# A nanobody against a DUF2141 protein, substitution by substitution

The surface this binder covered was a patchwork of loops, a short helix and neighbouring strands, with oily side chains lying among aspartates. It belonged to a DUF2141 domain-containing protein from Roseobacteraceae. Every structure and binding verdict here came from computation rather than measurement.

The target: MNKLFALTLFGAVLPLGALAEGVTLTVEGLRNDRGEVLVAVFDQAEAFDRLDFDKVVDFAEIPAHMGQVVHQFRALTSGPYAIFLFHDENSDQDLNFEGTTLLEGLGASGAANSGDDPDFSAASFPSGPVRIKVHYEE

The starting nanobody: QVQLQESGGGLVQAGGSLRLSCAASGTIRRILLMGWYRQAPGKEREFVATITVFGSTNYADSVKGRFTISRDNAKNTVYLQMNSLKPEDTAVYYCAVQKGFSPGSVYWGQGTQVTVSS

Co-folded model of the target and the binder:
């Protein structure tokens, strides 16, 4: 006797939606806590390949933290998607150059190494998790 | 292989206007910076204007207020609207584009002649 409702099962119920839906973006390799990561999501090859920002299907400004940040695009449940992003360290919402030298970090889905330039086919991923490393020239 | 095609050059009277275009094609993606340079006979090539993929512009002092750079990312095309043209603007105008992180990936067009008569 003493079978309390401590058999209670209170913690057992996880709703089906407790897992992240849509795209879960992990941005890695951030070199400091300054500014934001600006993220553009595409579902069209031509738009991604040309950075036609009029055709993005979603966008985010994520506060930067050294190492990594995570963001969820809950509405992006179909795919395939491709992502372009940069670390806007000075919060001016633009890429900064000295001559032809980019002063800020970039990343794209499918770009594992600095200098990688995947097309949409190579960059695309289904809905779900994606990890993108930021690369800096300086 | 990247191809840059400039157009819109020609002969114009002082005070007139021209609009240059440069379309990039071939194996180029995500053009982060586009620009115009010019070279007059006997002179070194000089900077005229640049525009980032987000639309921020930079101009040489000699053209500020008279020239306007713009771009259409969907078409990989950069434009230079040249107003209030002067004889000293006479030069071959070169389109330049740069992609990604690769500084060695600056590509140059063949140039288009602009001649401003007085």
């Amino acid at each position: 006797m003493n079978k309390l409702f401590a058999l209670t099962l209170f913690g057992a119920v996880l709703p089906l939606g407790a897992l992240a839906e849509g795209v879960t973006l992990t941005v890695e390799g951030l070199r400091n806590d300054r500014g934001e990561v600006l993220v553009a999501v595409f579902d069209q090859a031509e738009a991604f390949d040309r950075l036609d920002f009029d055709k993005v299907v979603d966008f985010a400004e994520i506060p930067a933290h050294m190492g990594q940040v995570v963001h969820q695009f809950r509405a992006l449940t179909s795919g395939p998607y491709a992502i372009f992003l940069f670390h806007d360290e000075n919060s001016d919402q633009d890429l900064n150059f000295e001559g032809t030298t980019l002063l800020e970090g970039l990343g794209a889905s499918g770009a594992a190494n600095s200098g990688d330039d995947p097309d949409f086919s190579a960059a695309s991923f289904p809905s779900g998790p994606v990890r993108i490393k930021v690369h800096y020239e300086e | 292989q990247v191809q840059l095609q400039e157009s819109g050059g020609g002969l114009v009277q002082a005070g007139g206007s021209l609009r240059l275009s440069c379309a990039a094609s071939g194996t180029i993606r995500r053009i982060l910076l586009m620009g115009w340079y010019r070279q007059a006979p006997g002179k070194e090539r000089e900077f005229v204007a640049t525009i980032t993929v987000f639309g921020s512009t930079n101009y040489a002092d000699s053209v500020k207020g008279r020239f306007t750079i713009s771009r259409d990312n969907a078409k990989n095309t950069v434009y230079l609207q040249m107003n209030s043209l002067k004889p000293e603007d006479t030069a071959v105008y070169y389109c330049a584009v740069q992609k990604g992180f690769s500084p060695g990936s600056v590509y140059w067009g063949q140039g288009t002649q602009v001649t401003v008569s007085s």

Numbering ran sequentially along each chain, without an antibody scheme. Every substitution was made in the nanobody, mostly in its binding loops, CDR1 to CDR3. Each variant was built on and compared with the incumbent, the best design so far.

## Leucine 32 to phenylalanine, phenylalanine 54 to methionine, valine 106 to histidine

This variant was predicted to bind far less strongly, and the starting design remained the incumbent. Leu32 in CDR1 had touched target Leu95, Phe54 in CDR2 had lain against target Phe53, Phe86, Asp94 and Leu95, and Val106 in CDR3 had met target Thr100. No reliable arrangement emerged, so no substitution could be singled out.

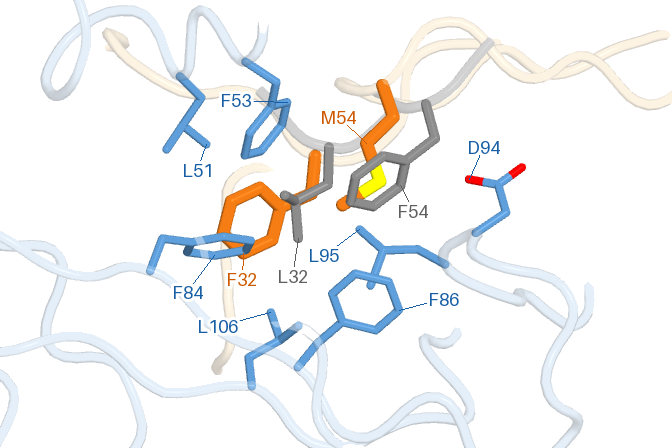
Phenylalanine 54 to methionine and leucine 32 to phenylalanine near target Phe53, Phe86 and Leu95, with old side chains gray, new ones orange and target residues blue. These views use one predicted model apiece and draw its polar contacts as dashes; the text counts only contacts that most of the models share.

## Leucine 33 to tyrosine, valine 53 to alanine

With this pair adopted, the binder was predicted to hold the target more loosely. Tyr33 kept leucine's contact with target Phe97 and added a hydrogen bond to the target's Gly99 backbone. But where Val53 had rested on target Leu51 and Phe53, alanine only grazed the latter. Lost hydrophobic contact may have outweighed the new bond.

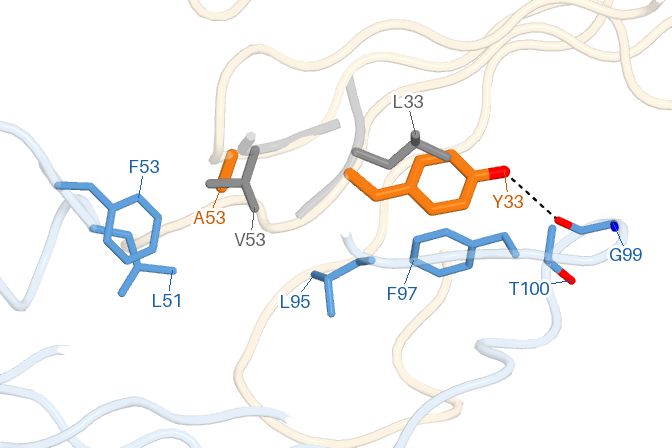
Leucine 33 to tyrosine and valine 53 to alanine near target Leu51, Phe53, Phe97 and Gly99.

## Serine 102 to asparagine, glycine 104 to proline, valine 106 to threonine

What happened to predicted binding was that it went up, and this CDR3 variant became the incumbent. Ser102 had scarcely reached the target; asparagine met target Ser114 and His135 and formed a backbone-to-backbone hydrogen bond with target Gly115. Pro104 reached target Leu102, where glycine had lacked a steady partner, and Thr106 stayed against target Thr100. Proline may also have stiffened the loop, but the credit belonged to the group.

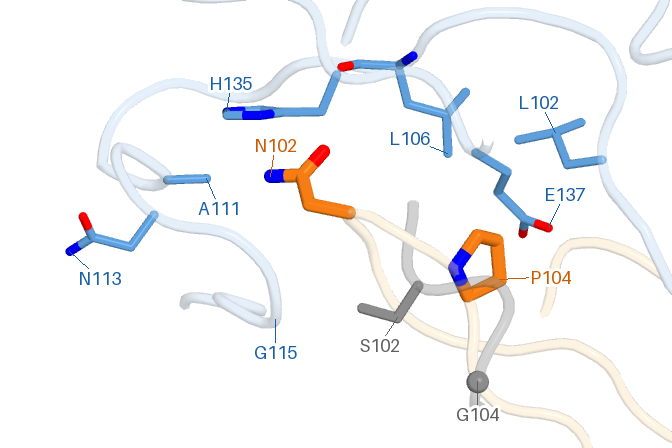
Serine 102 to asparagine and glycine 104 to proline near target Leu102, Gly115 and His135, with the old binder laid onto the new pose.

## Threonine 106 to tyrosine

Notably, this substitution was expected to weaken the complex. Tyrosine preserved the contact with target Thr100 and even added a hydrogen bond to it, so the contacts did not explain the loss. Thr106 stayed.

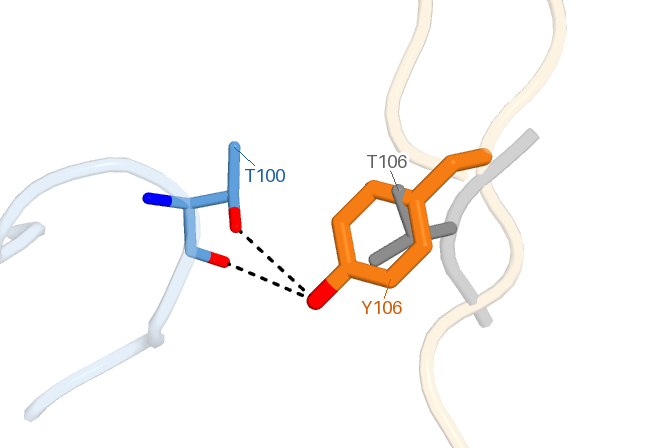
Threonine 106 to tyrosine beside target Thr100.

## Leucine 33 to glycine, phenylalanine 54 to glycine

These substitutions rendered the binder less potent in the prediction. Gly33 gave up target Phe97, while Gly54 abandoned target Phe53, Phe86 and Leu95 and merely brushed target Asp94. Glycine has no side chain to cover oily surfaces, which plausibly explained the setback.

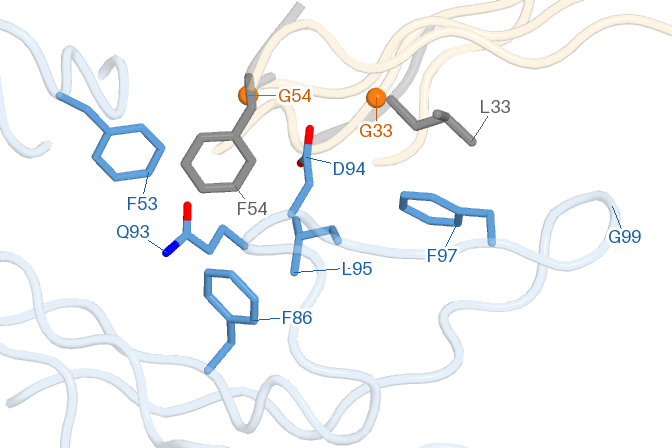
Phenylalanine 54 and leucine 33, each to glycine, near target Phe53, Phe86, Leu95 and Phe97.

## Serine 56 to arginine, threonine 106 to isoleucine

Our calculations indicated that this pair strongly disfavored complex formation. Ser56 in CDR2 had hydrogen-bonded to target Asp94, and Thr106 had touched target Thr100. Arginine might seem a natural partner for aspartate, but the complex could not be modelled confidently, and the cause stayed open.

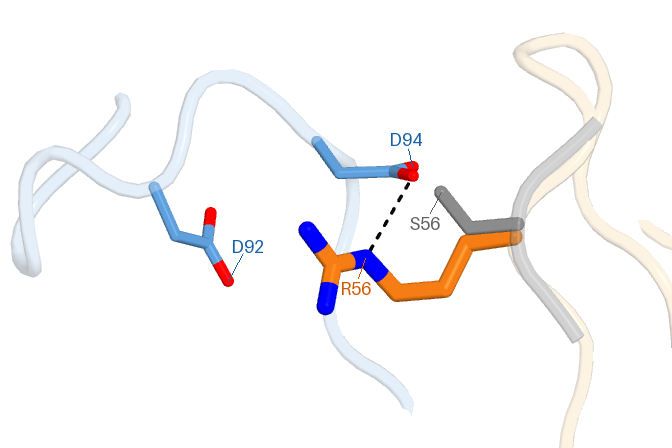
Serine 56 to arginine near target Asp92 and Asp94.

## Leucine 32 to threonine, threonine 52 to aspartate, serine 56 to leucine

This variant was expected to bind much less strongly. Leu32 had contacted target Phe84 and Leu95, while Thr52 and Ser56 had both hydrogen-bonded to target Asp94. No trustworthy placement was found. Conceivably, offering that aspartate a like charge and a hydrocarbon in place of hydroxyls contributed.

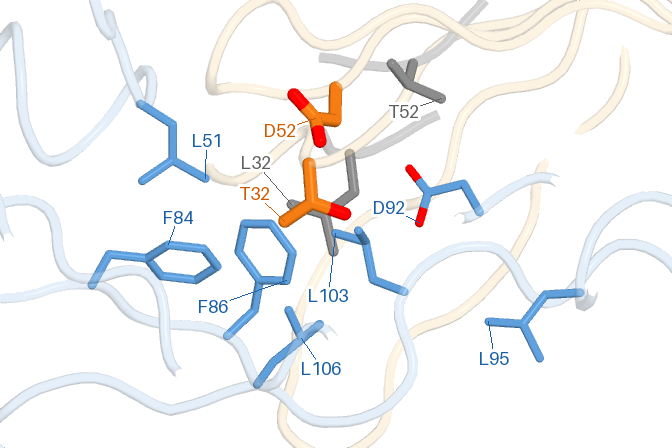
Leucine 32 to threonine and threonine 52 to aspartate near target Phe84, Asp92 and Leu95.

## Isoleucine 28 to glutamine, arginine 30 to threonine

Once this CDR1 pair was in place, the modelled binder held more loosely. Position 28 was marginal before and after. Arg30 had lain against target Phe48 and Leu51 and formed salt bridges with target Asp49 and Asp117. Threonine kept the backbone bond to target Asp49 and picked up target Arg50, but lost those side-chain contacts. The binder's Arg29 also lost its bond to the target's Asp117 backbone, so weaker anchoring there was a possible cause.

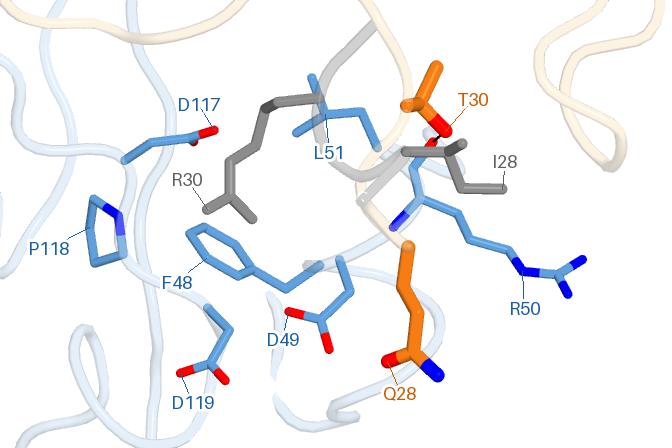
Arginine 30 to threonine and isoleucine 28 to glutamine near target Asp49, Arg50 and Asp117.

## Threonine 52 to asparagine, glutamine 98 to leucine

Predicted binding went up, making this variant the incumbent. Asn52 retained the hydrogen bond to target Asp94, added one to the target's Leu95 backbone and touched target Phe97. Leu98 in CDR3 stayed on Phe97 but surrendered glutamine's bond to the target's Thr100 backbone, which the binder's framework Tyr37 took up. An amide for polar partners and a hydrocarbon for the ring made chemical sense, though neither was tested alone.

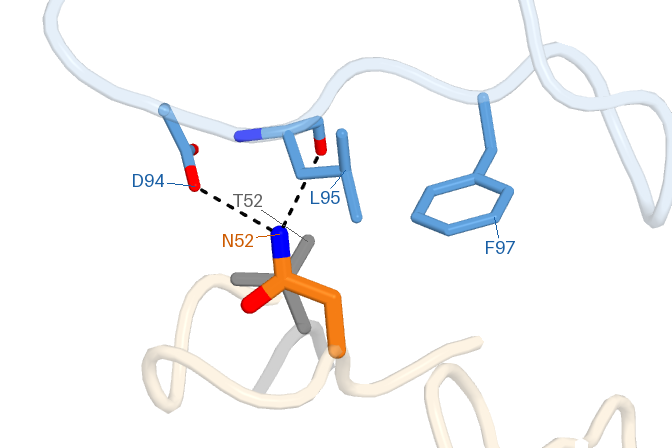
Threonine 52 to asparagine beside target Asp94, Leu95 and Phe97.

## Arginine 29 to glutamine, alanine 96 to methionine

This pair was expected to leave the complex about unchanged, and was not kept. Gln29 still touched target Asp49 but lost target Asp119 and the bond to the target's Asp117 backbone. Met96 settled against target Thr100, which alanine had only skimmed. Gains and losses may have cancelled.

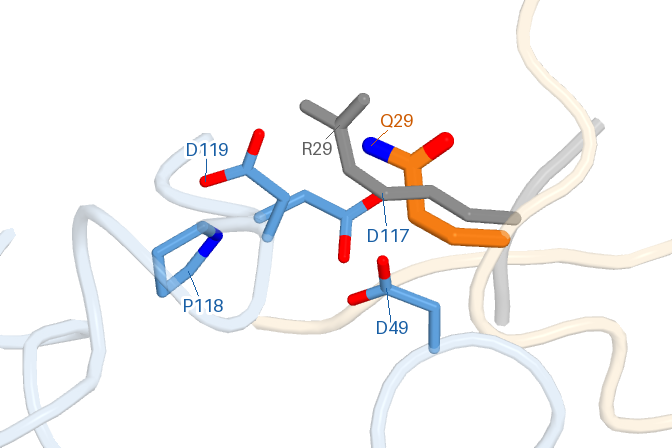
Arginine 29 to glutamine near target Asp49, Asp117 and Asp119.

## Phenylalanine 54 to valine, leucine 98 to glutamine, proline 104 to glutamate

These substitutions rendered the modelled binder far less potent. Val54 kept target Phe53 and Asp94 but fell short of target Phe86 and Leu95. Gln98 traded target Phe97 for a bond to the target's Thr100 backbone, and Glu104 left target Leu102 to hover near the like-charged target Glu137. Each shed hydrophobic contact, a plausible shared cause.

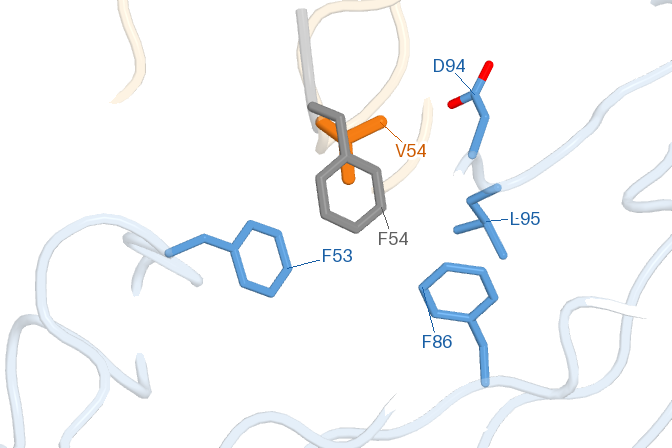
Phenylalanine 54 to valine near target Phe53, Phe86, Asp94 and Leu95.

## Valine 53 to methionine

Our calculations indicated that this substitution was roughly neutral toward complex formation. Methionine kept target Leu51 and Phe53 and extended to target Phe84 and Leu95. The extra reach brought no clear benefit, perhaps because ordering a flexible side chain has a cost. Val53 stayed.

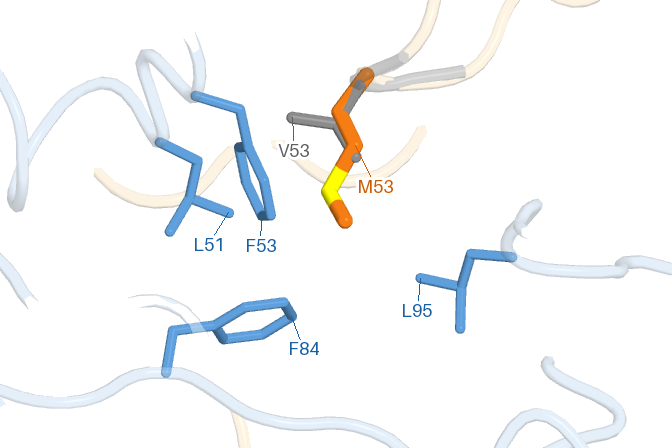
Valine 53 to methionine among target Leu51, Phe53, Phe84 and Leu95.

## Arginine 30 to serine

This variant was predicted to bind more strongly, and it became the incumbent. Serine gave up arginine's salt bridges and its contact with target Phe48 and Leu51, but kept the backbone bond to target Asp49 and hydrogen-bonded to target Asp117. Meanwhile the binder's Phe101 gained target Phe48, and its Leu32 gained target Phe84. Arginine may have crowded these hydrophobic neighbours. Smallness alone seemed insufficient: the earlier threonine variant, which also changed position 28, had made no bond from position 30 to Asp117.

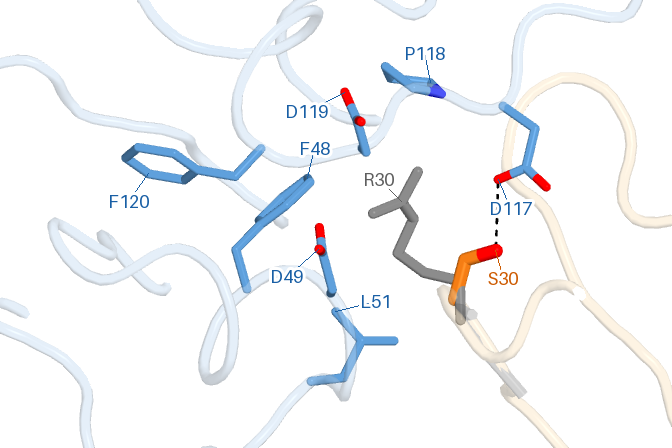
Arginine 30 to serine near target Phe48, Asp49, Leu51 and Asp117.

## Glycine 100 to asparagine, phenylalanine 101 to histidine, proline 103 to valine

With these CDR3 substitutions adopted, the binder was predicted to hold far more loosely. Phe101 had nestled among target Phe48, Leu51, Phe84, Leu106, Ala108, Ala111 and Pro118. Of these, histidine kept only Leu106, turning toward target Ser114, His135 and Glu137 as the binder shifted. Positions 100 and 103 contributed little contact either way. The more polar ring likely suited that oily pocket poorly.

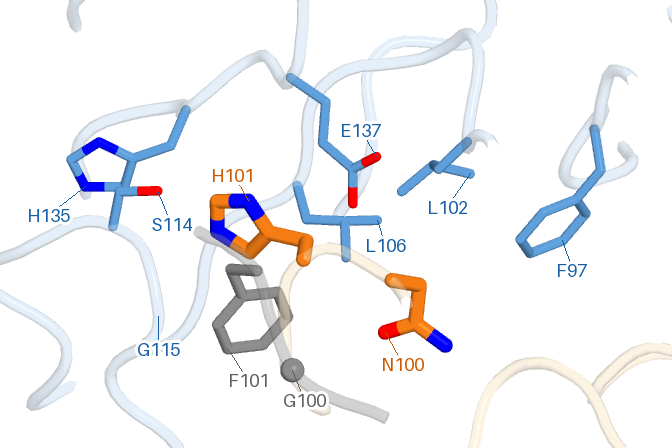
Phenylalanine 101 to histidine and glycine 100 to asparagine near target Leu106, His135 and Glu137, with the old binder laid onto the new pose.

## Leucine 32 to serine, glycine 100 to histidine, phenylalanine 101 to tyrosine

Predicted binding went down sharply. Leu32 had covered target Phe84 and Leu106, beside Phe101 in its pocket, while Gly100 had just skirted target Asp117. No dependable complex emerged. Hydroxyls in an oily site, or bulk replacing glycine, might have been responsible.

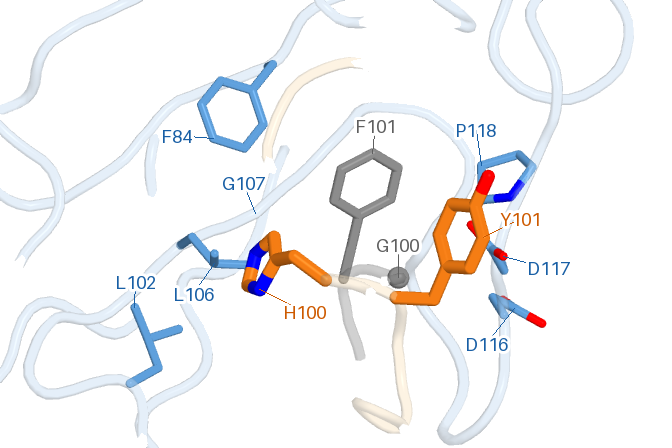
Phenylalanine 101 to tyrosine and glycine 100 to histidine near target Phe84, Leu106 and Asp117, with the variant laid onto the earlier design's pose.

## Serine 30 to arginine, leucine 33 to methionine, phenylalanine 101 to leucine

This combination was expected to weaken the complex. Met33 matched leucine's contacts with target Phe97 and Thr100. Leu101 kept target Phe84, Leu106 and Ala108 but lost target Phe48, Leu51, Ala111 and Pro118, while Arg30 reclaimed Phe48 and Leu51. Leucine may have underfilled the pocket, though restoring arginine could itself have explained the loss.

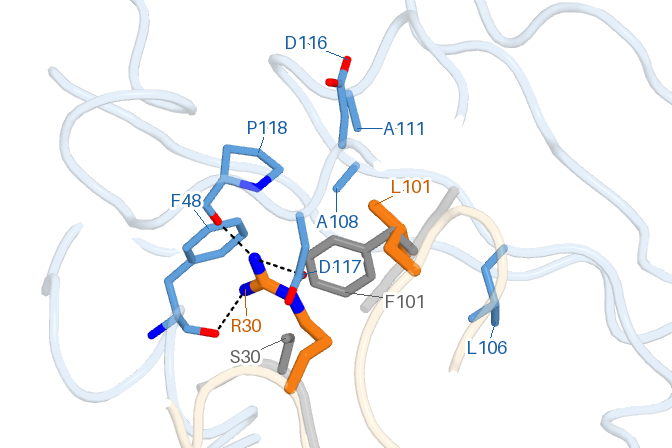
Phenylalanine 101 to leucine and serine 30 to arginine near target Phe48, Leu106, Ala108 and Pro118.

## Serine 30 to arginine, glycine 100 to serine, asparagine 102 to tyrosine

These substitutions rendered the binder much less potent in the prediction. Asn102 had by then been hydrogen-bonding to target His135 and the target backbone at Ala111, Ala112, Asn113 and Gly115. Tyrosine kept only the Gly115 bond, and Ser100 made just glancing contact. Arg30 again occupied target Phe48 and Leu51, which the binder's Phe101 lost, supporting the crowding interpretation.

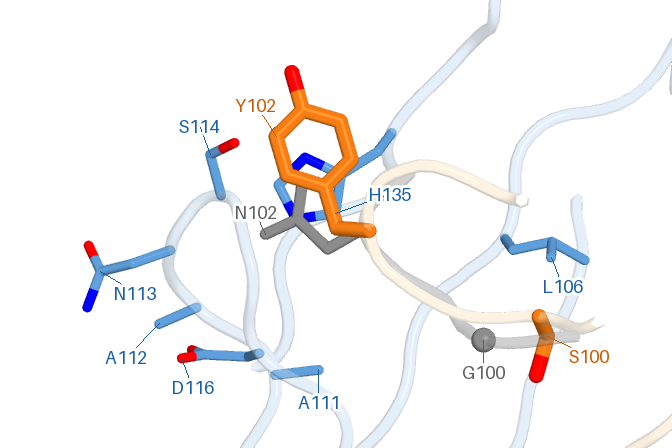
Asparagine 102 to tyrosine and glycine 100 to serine near target Ala111, Ala112, Asn113 and His135.

## Arginine 29 to asparagine

Our calculations indicated that this substitution was about neutral, so Arg29 stayed. Asparagine still touched target Asp49 and Asp119, replaced the salt bridge to target Asp117 with a hydrogen bond, and bonded to the target's Pro118 backbone. Positive charge appeared dispensable here.

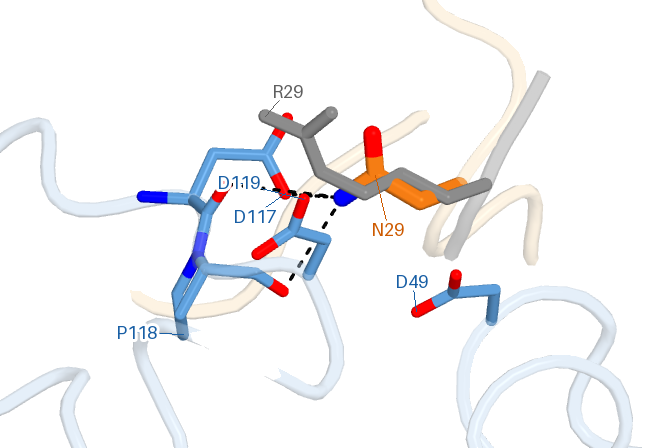
Arginine 29 to asparagine near target Asp49, Asp117, Pro118 and Asp119.

## The resulting design and what this target wanted

The best design carried Ser30, Asn52, Leu98, Asn102, Pro104 and Thr106. It was predicted to bind far better than the start, with a confidently modelled interface.

Its sequence: QVQLQESGGGLVQAGGSLRLSCAASGTIRSILLMGWYRQAPGKEREFVATINVFGSTNYADSVKGRFTISRDNAKNTVYLQMNSLKPEDTAVYYCAVLKGFNPPSTYWGQGTQVTVSS

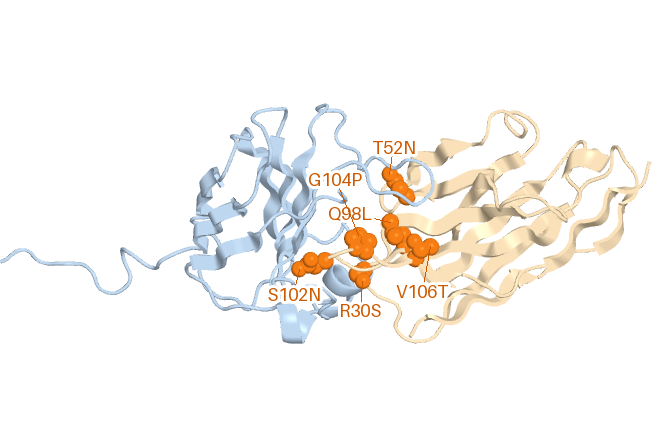
The whole final complex, with the target pale blue, the binder pale orange and side chains differing from the start as orange spheres.

The predictions favored hydrophobic side chains on the target's oily patches: Phe101 in the pocket around target Phe48, Phe84 and Leu106, with Leu32 alongside; Val53 and Phe54 around target Phe53; and Leu33 and Leu98 on target Phe97.

Around these, they favored compact hydrogen-bonding residues: Ser30 at target Asp117, Asn52 and Ser56 at target Asp94, and Asn102 along the target loop from Ala111 to Gly115. The binder's Lys99 supplied a salt bridge to target Asp117 but was never varied, while positions 29 and 53 tolerated asparagine and methionine, respectively.

The predictions argued against arginine at binder position 30 and tyrosine at 106. Less directly, since these came in combinations, they discouraged shrinking the hydrophobic anchors, making position 101 more polar, or removing hydrogen-bond donors from target Asp94. Extra contacts and salt bridges did not by themselves improve predicted binding.